The target is a DNA-binding protein from an unclassified member of the Microviridae, or possibly one domain of it: MILKVFTVYDSKVEAFLPPFFMKSKGEAVRGFTEVCNDSKSNFFKYPEDYTLFEVGSFDDATGKFDLHKTLVSIGLGVEFKKVADAKA

The starting binder is a nanobody: QVKLEESGGGLVQAGGSLRLSCAASGRTSIIYEVGWFRQTPGKERELVAAIQISSGYTHYADSVKGRFTISRDNAKSTVYLQMNSLKPEDTAVYYCAARRLFDSGVYWGPGTQVTVSS

Computed backbone of the complex, before any changes:
Amino acid sequence: MILKVFTVYDSKVEAFLPPFFMKSKGEAVRGFTEVCNDSKSNFFKYPEDYTLFEVGSFDDATGKFDLHKTLVSIGLGVEFKKVADAKA
Amino acid sequence: QVKLEESGGGLVQAGGSLRLSCAASGRTSIIYEVGWFRQTPGKERELVAAIQISSGYTHYADSVKGRFTISRDNAKSTVYLQMNSLKPEDTAVYYCAARRLFDSGVYWGPGTQVTVSS
């Protein structure tokens, strides 16, 4: 099974959060979007500080990572808050 | 926030089966892992089984391997524990627990009693 590897950069701390693994980019984006629209999270409070990146992939059959040459930016937290504006 | 609610507990004779359900509501897409724990009076909670939501990887305590199966229905945001060949020593309160993405915190359900009579 190939898992994709993701992380989040926190520009105020100038450091990356611990990486996490998903089967797809779509799952990572959905999870990041949810937390950016959770009023109790720092991602909601300071969405300009957090950037989602794709790091590469991990193959559980070989134990090997296939890393991107450079981290691939998926998006900044502010770009995802618009999705949570419900007219309900 | 994530809210968990267990169901399916009860009284069953040894050798019987039960299926527990853990229904999740709220911000469920940030759930990374769900586990079942059990506790008897005077003892610590012990992990029974766990499933990683994205990968589908499972883990079982040695005492339940081959008898219990954990599974997930993504459409219903529900995790199941199928308990077969139940023994009196499986008697406990069973708790569902979830770990969130980006947070080391754990959400716990209120628990459901399983009683296996001999």

Residues are numbered sequentially along each chain, with no antibody numbering scheme. All structures here are computed, and every effect comes from comparing predicted interfaces rather than from measurement.

The site combines helical and strand surfaces. The binder's CDR3 sets Leu101 and Phe102 against a hydrophobic patch formed by the target's Val8, Phe20, Met22, Gly31, Phe32, Val35 and Phe43, while its Arg100 forms a salt bridge with target Asp38. CDR1 gathers around the target's helical Glu34. CDR2 meets target residues Met22, Lys23 and Glu27 on one side and Met1, Leu3 and Asp60 on the other. Each round alters the parent sequence, meaning the best design so far.

The first round changes isoleucine 30 to methionine and serine 54 to arginine, and the binder's predicted hold on the target becomes far looser. In the parent, Ile30 rests on target Glu34, while Ser54 touches target Met22 and hydrogen-bonds to Glu27 and the Lys23 backbone. The variant cannot be placed reliably. Arginine may be too long for the serine's niche, but either change could be responsible.

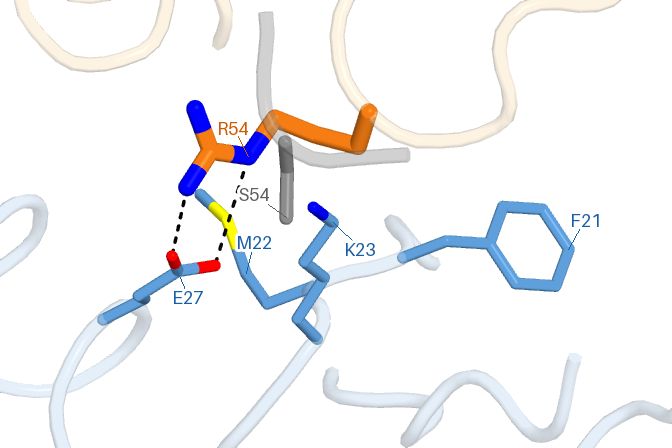
Serine 54 to arginine beside target Phe21, Met22, Lys23 and Glu27, with the old side chain gray, the new one orange and target residues blue. Dashes in these pictures mark polar contacts in a single prediction; some don't hold up in repeat predictions, and the text doesn't count them.

With serine 29 changed to glycine and phenylalanine 102 to tryptophan, predicted binding is far weaker than for the parent sequence, and no dependable complex emerges. Glycine lacks the hydroxyl with which Ser29 bonds to target Glu34, and tryptophan may overfill the hydrophobic patch where Phe102 sits.

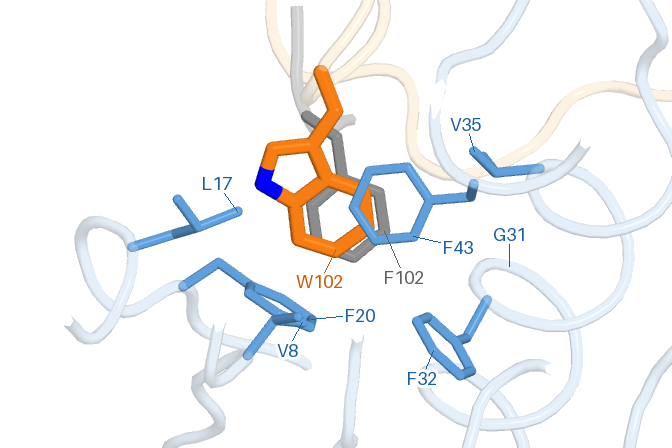
Phenylalanine 102 to tryptophan among target Val8, Phe20, Phe32, Val35 and Phe43.

Round three changes serine 29 to glycine alone, and the expected effect on affinity is detrimental. The placement is again uncertain. Glycine gives up a side chain that lay against target Arg30 and Glu34, and may also make the loop floppier. The setback is smaller than in round two, which suggests that tryptophan added a cost of its own.

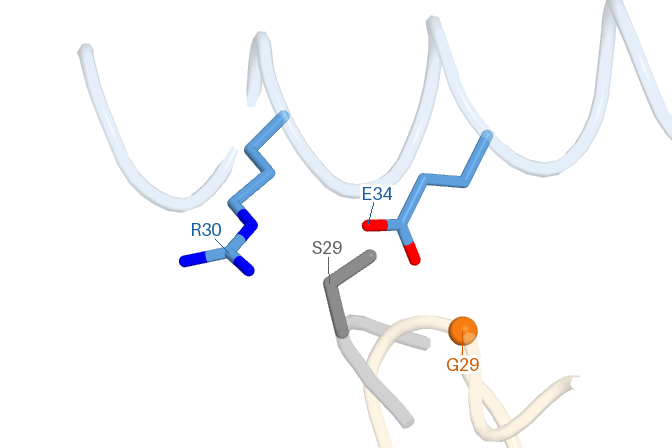
Serine 29 to glycine near target Arg30 and Glu34.

Changing phenylalanine 102 to leucine gives a binder predicted to be far superior. Leucine keeps the contacts with target Val8, Phe20, Phe32 and Phe43 but releases Val35, which the binder's Ile30 now touches. Elsewhere, binder Arg27 leans on target Glu34, hydrogen bonds from Arg27 and Ser29 to that residue disappear, and binder Arg72 nears the like-charged target Lys23. These mixed shifts do not explain so large a gain, though a compact, branched side chain may nest better among the aromatic rings. This variant becomes the parent sequence.

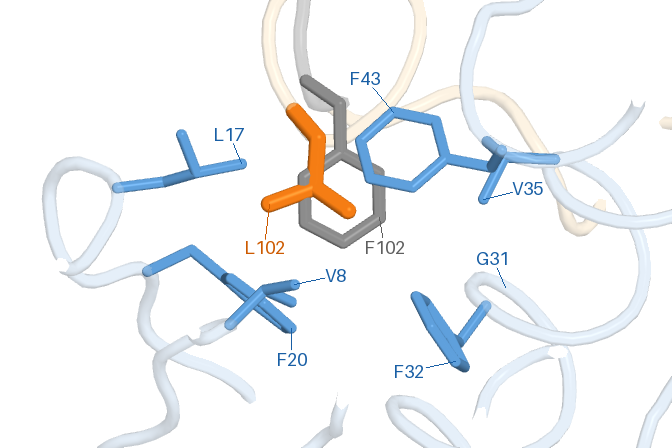
Phenylalanine 102 to leucine among target Val8, Phe20, Phe32, Val35 and Phe43.

In round five, the sequence with leucine 102 changed to asparagine is predicted to bind far more loosely, with no trustworthy position on the target. Asparagine is close to leucine in size, so polarity is the likely problem: its amide would have to shed water among target side chains that cannot replace the lost hydrogen bonds.

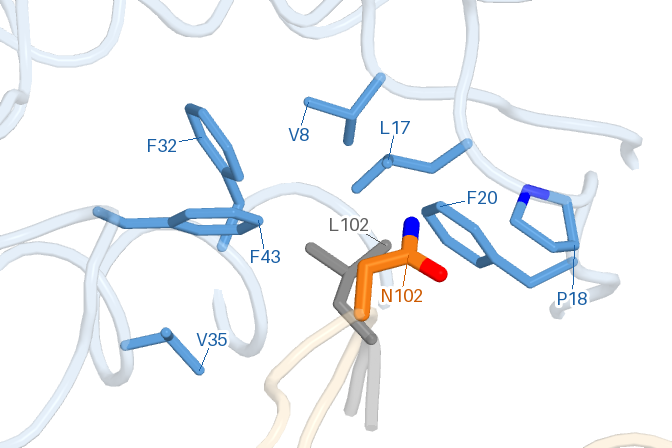
Leucine 102 to asparagine facing target Val8, Phe20, Phe32 and Phe43.

Changing leucine 101 to glycine and tyrosine 107 to arginine leaves the modelled hold far looser and the binding geometry unresolved. In the parent, Leu101 covers target Phe20, Met22 and Gly31, whereas Tyr107 only grazes target Asp38. Removal of the leucine side chain is the more plausible cause, although the round does not separate the two.

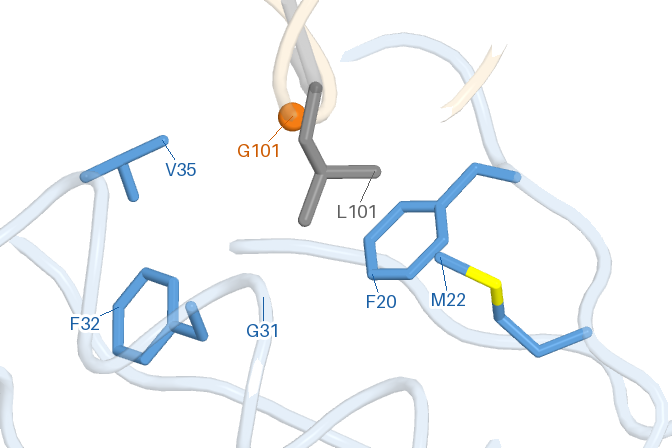
Leucine 101 to glycine, laid onto the parent's pose, near target Phe20, Met22 and Gly31.

With serine 55 changed to valine and serine 104 to glycine, predicted binding is about the same as for the parent sequence. Valine extends the serine's contact with target Leu3 to Phe21 and Met22, while glycine gives up faint contacts with target Val35, Ser41 and Phe43. The effects may each be small or may cancel. Neither change is carried forward.

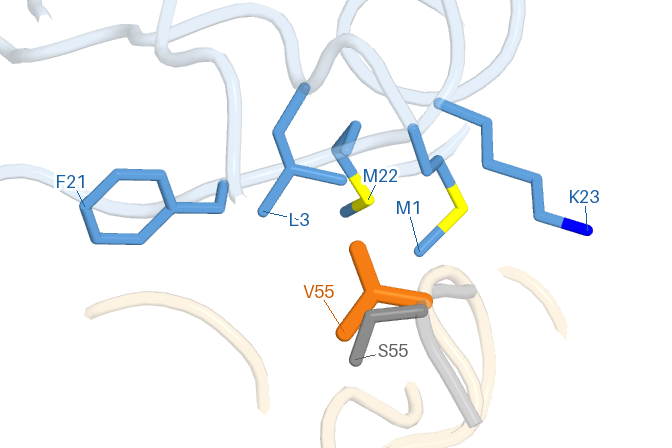
Serine 55 to valine beside target Leu3, Phe21 and Met22.

Round eight changes serine 55 to threonine and leucine 102 back to phenylalanine, with a strongly detrimental effect on computed affinity. Threonine touches target Leu3 just as serine does. The ring regains target Val35, but binder Ile30 loses that contact, binder Leu101 leaves target Met22, and binder Tyr32 loses a hydrogen bond to the target's Phe21 backbone. Together with round four, this suggests that the ring unsettles its neighbors, though threonine may contribute.

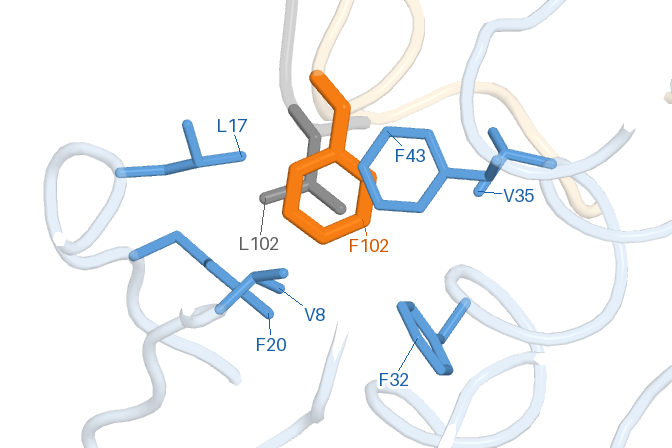
Leucine 102 to phenylalanine among target Val8, Phe20, Phe32, Val35 and Phe43.

Changing valine 34 to isoleucine and serine 54 to isoleucine is expected to yield a far inferior binder, and the complex cannot be modelled with confidence. Binder Val34 has no lasting contact with the target, so any effect there is probably indirect. At position 54, isoleucine adds bulk and lacks the hydroxyl suited to target Glu27 and the Lys23 backbone.

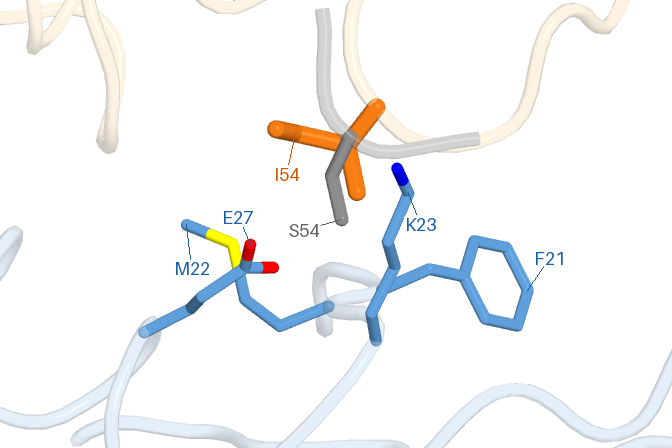
Serine 54 to isoleucine beside target Met22, Lys23 and Glu27.

In round ten, the sequence with leucine 101 changed to isoleucine is predicted to bind more loosely. Isoleucine retains target Phe20 and Gly31 but exchanges Met22 for Phe32, and binder Tyr57 gains contact with target Asp60. The two side chains are isomers, so shape probably decides the matter: branching nearer the backbone appears to leave Met22 uncovered.

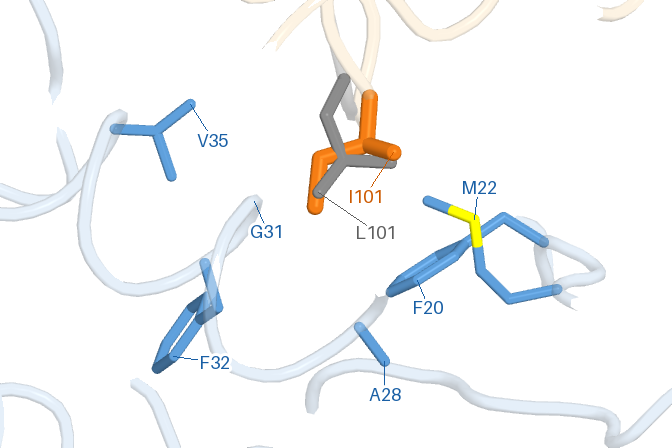
Leucine 101 to isoleucine among target Phe20, Met22, Gly31 and Phe32.

Changing leucine 102 to phenylalanine and serine 104 to glycine loosens the predicted hold. The ring spreads farther than leucine, reaching target Gly31, Val35 and Leu52, while glycine makes no lasting contact. Binder Arg27 and Tyr57 gain contacts at the edges, but binder Tyr32 parts from target Met22, and the salt bridge from Arg100 to target Asp38 breaks. A wider footprint at position 102 again coincides with losses around it.

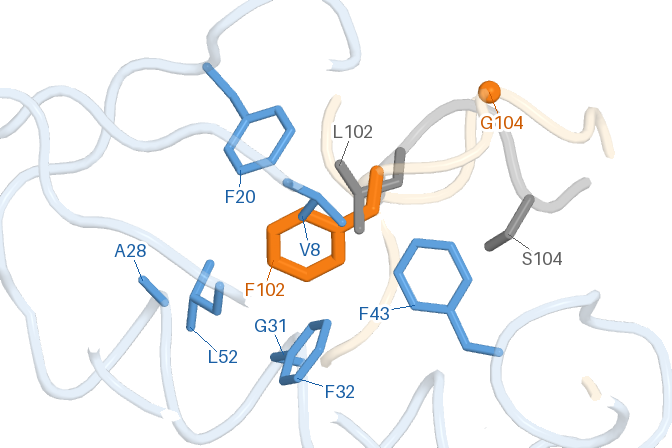
Leucine 102 to phenylalanine and serine 104 to glycine, with target Val8, Phe20, Gly31, Phe32, Phe43 and Leu52.

With leucine 101 changed to glutamine, modelled binding is far weaker than for the parent sequence, and no reliable arrangement is found. Glutamine has the length to reach target Phe20, Met22 and Gly31, but its polar tip probably suits that greasy surface poorly.

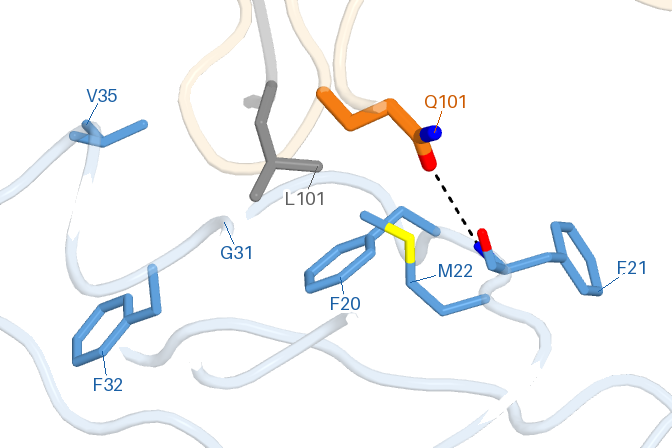
Leucine 101 to glutamine facing target Phe20, Met22 and Gly31.

Round thirteen changes arginine 27 to asparagine and tyrosine 107 to histidine, and essentially no effect on affinity is expected. Asparagine still touches target Glu34 but forgoes the salt bridge to it and a hydrogen bond to the target's Asn37 backbone. It also removes a positive charge near target Lys82, which may offset those losses. Histidine drops the tyrosine's marginal contact with target Asp38. The parent sequence is kept.

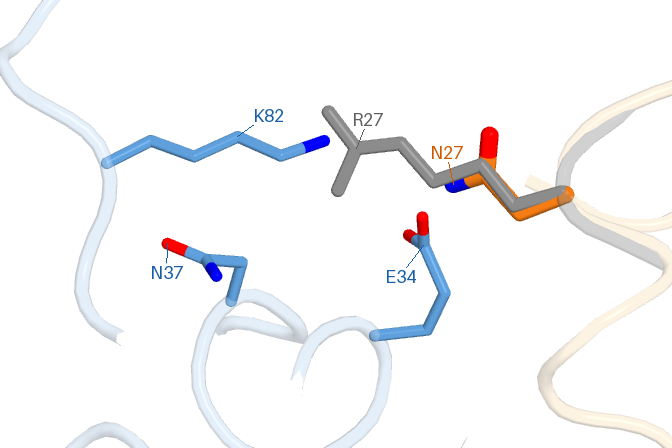
Arginine 27 to asparagine near target Glu34, Asn37 and Lys82.

Changing tyrosine 57 to valine gives a binder predicted to be inferior. Tyrosine lies against target Met1 and Leu3 and hydrogen-bonds to Asp60, whereas valine merely brushes Asp60. This edge of the site seems to need both the reach of the ring and its polar tip.

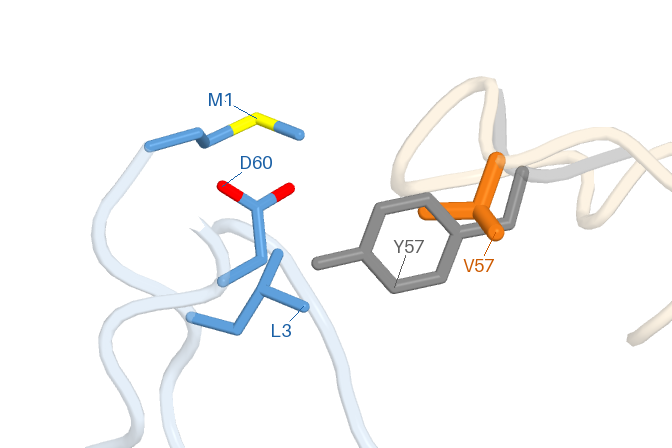
Tyrosine 57 to valine near target Met1, Leu3 and Asp60.

In round fifteen, the sequence with serine 54 and serine 104 both changed to aspartate is predicted to bind far more loosely, and its placement is uncertain. Asp54 would bring a negative charge to target Glu27, where serine made a hydrogen bond, and Asp104 would put another beside the target's hydrophobic Val35 and Phe43. Either could account for the loss.

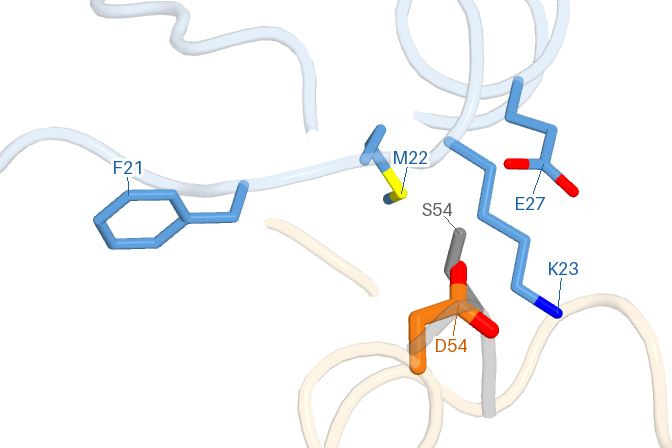
Serine 54 to aspartate beside target Met22, Lys23 and Glu27.

Changing leucine 102 to methionine leaves the computed hold looser. Methionine keeps all of leucine's partners and adds target Val35, while binder Arg27 loses its hydrogen bond to the target's Asn37 backbone. As with phenylalanine, extra reach brings no benefit, and the flexible chain may also cost more to fix in place.

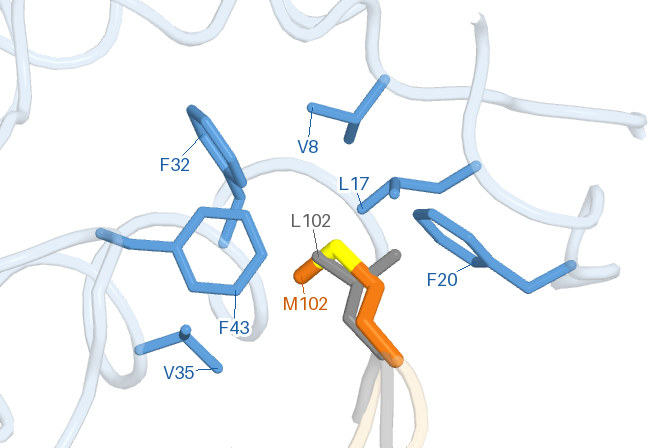
Leucine 102 to methionine among target Val8, Phe20, Phe32, Val35 and Phe43.

With threonine 28 changed to isoleucine and serine 29 to asparagine, predicted binding is stronger than for the parent sequence. Neither residue at position 28 makes lasting contact with the target, and Asn29 rests on target Arg30 as the serine did. The contacts therefore explain little, and neither change can be credited alone. Both enter the parent sequence.

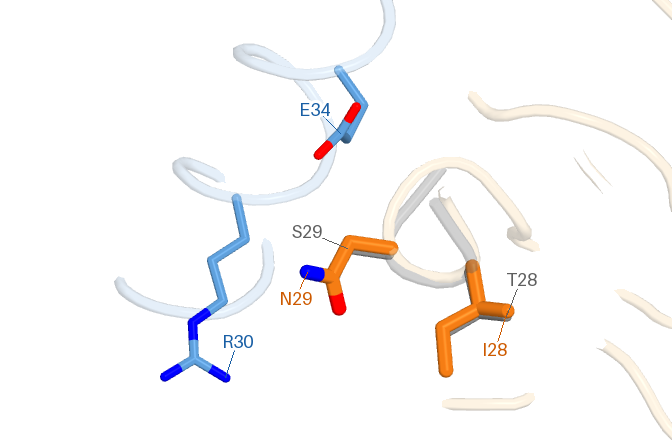
Threonine 28 to isoleucine and serine 29 to asparagine near target Arg30 and Glu34.

Round eighteen changes arginine 27 to serine and isoleucine 30 to serine, and the expected effect on affinity is beneficial. Ser27 still touches target Glu34 but gives up the salt bridge, the bond to the Asn37 backbone and the charge near Lys82. Ser30 trades the isoleucine's contacts with target Glu34 and Val35 for a hydrogen bond from its own backbone to Glu34. Binder Asn29 now also bonds to Glu34, through both backbone and side chain. The smaller residues plausibly let the loop close around the glutamate, and both are kept.

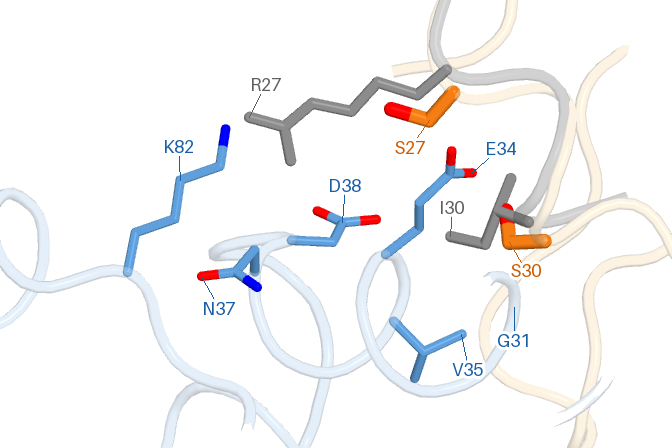
Arginine 27 to serine and isoleucine 30 to serine near target Glu34, Val35, Asn37 and Lys82.

The best design carries Ser27, Ile28, Asn29, Ser30 and Leu102. Its interface is modelled with confidence, and it is predicted to bind far better than the starting nanobody: QVKLEESGGGLVQAGGSLRLSCAASGSINSIYEVGWFRQTPGKERELVAAIQISSGYTHYADSVKGRFTISRDNAKSTVYLQMNSLKPEDTAVYYCAARRLLDSGVYWGPGTQVTVSS

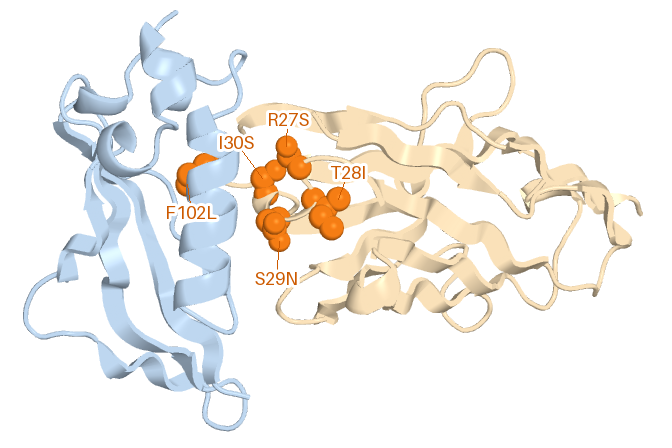
The whole final complex, with the target pale blue, the binder pale orange and the side chains that differ from the start as orange spheres.

Against this target, the predictions favor leucine at binder positions 101 and 102, the first covering target Phe20, Met22 and Gly31, the second meeting Val8, Phe20, Phe32 and Phe43. Polar amides fare very poorly at both, and even other hydrophobic residues fall short: isoleucine at 101, phenylalanine and methionine at 102. In CDR1 they favor small polar residues at 27, 29 and 30 that surround target Glu34 with hydrogen bonds; the salt bridge there appears dispensable, but glycine at 29 is best avoided.

In CDR2 they favor tyrosine at 57, spanning target Met1, Leu3 and Asp60, and serine at 54, beside target Lys23 and Glu27. Every variant with a bulky or charged residue at 54 fares far worse, although each carries a second change. Binder Tyr32 along target Phe20 to Met22 and binder Arg100 against target Asp38 complete the modelled interface but go untested, while positions 55, 104 and 107 appear to tolerate some variation.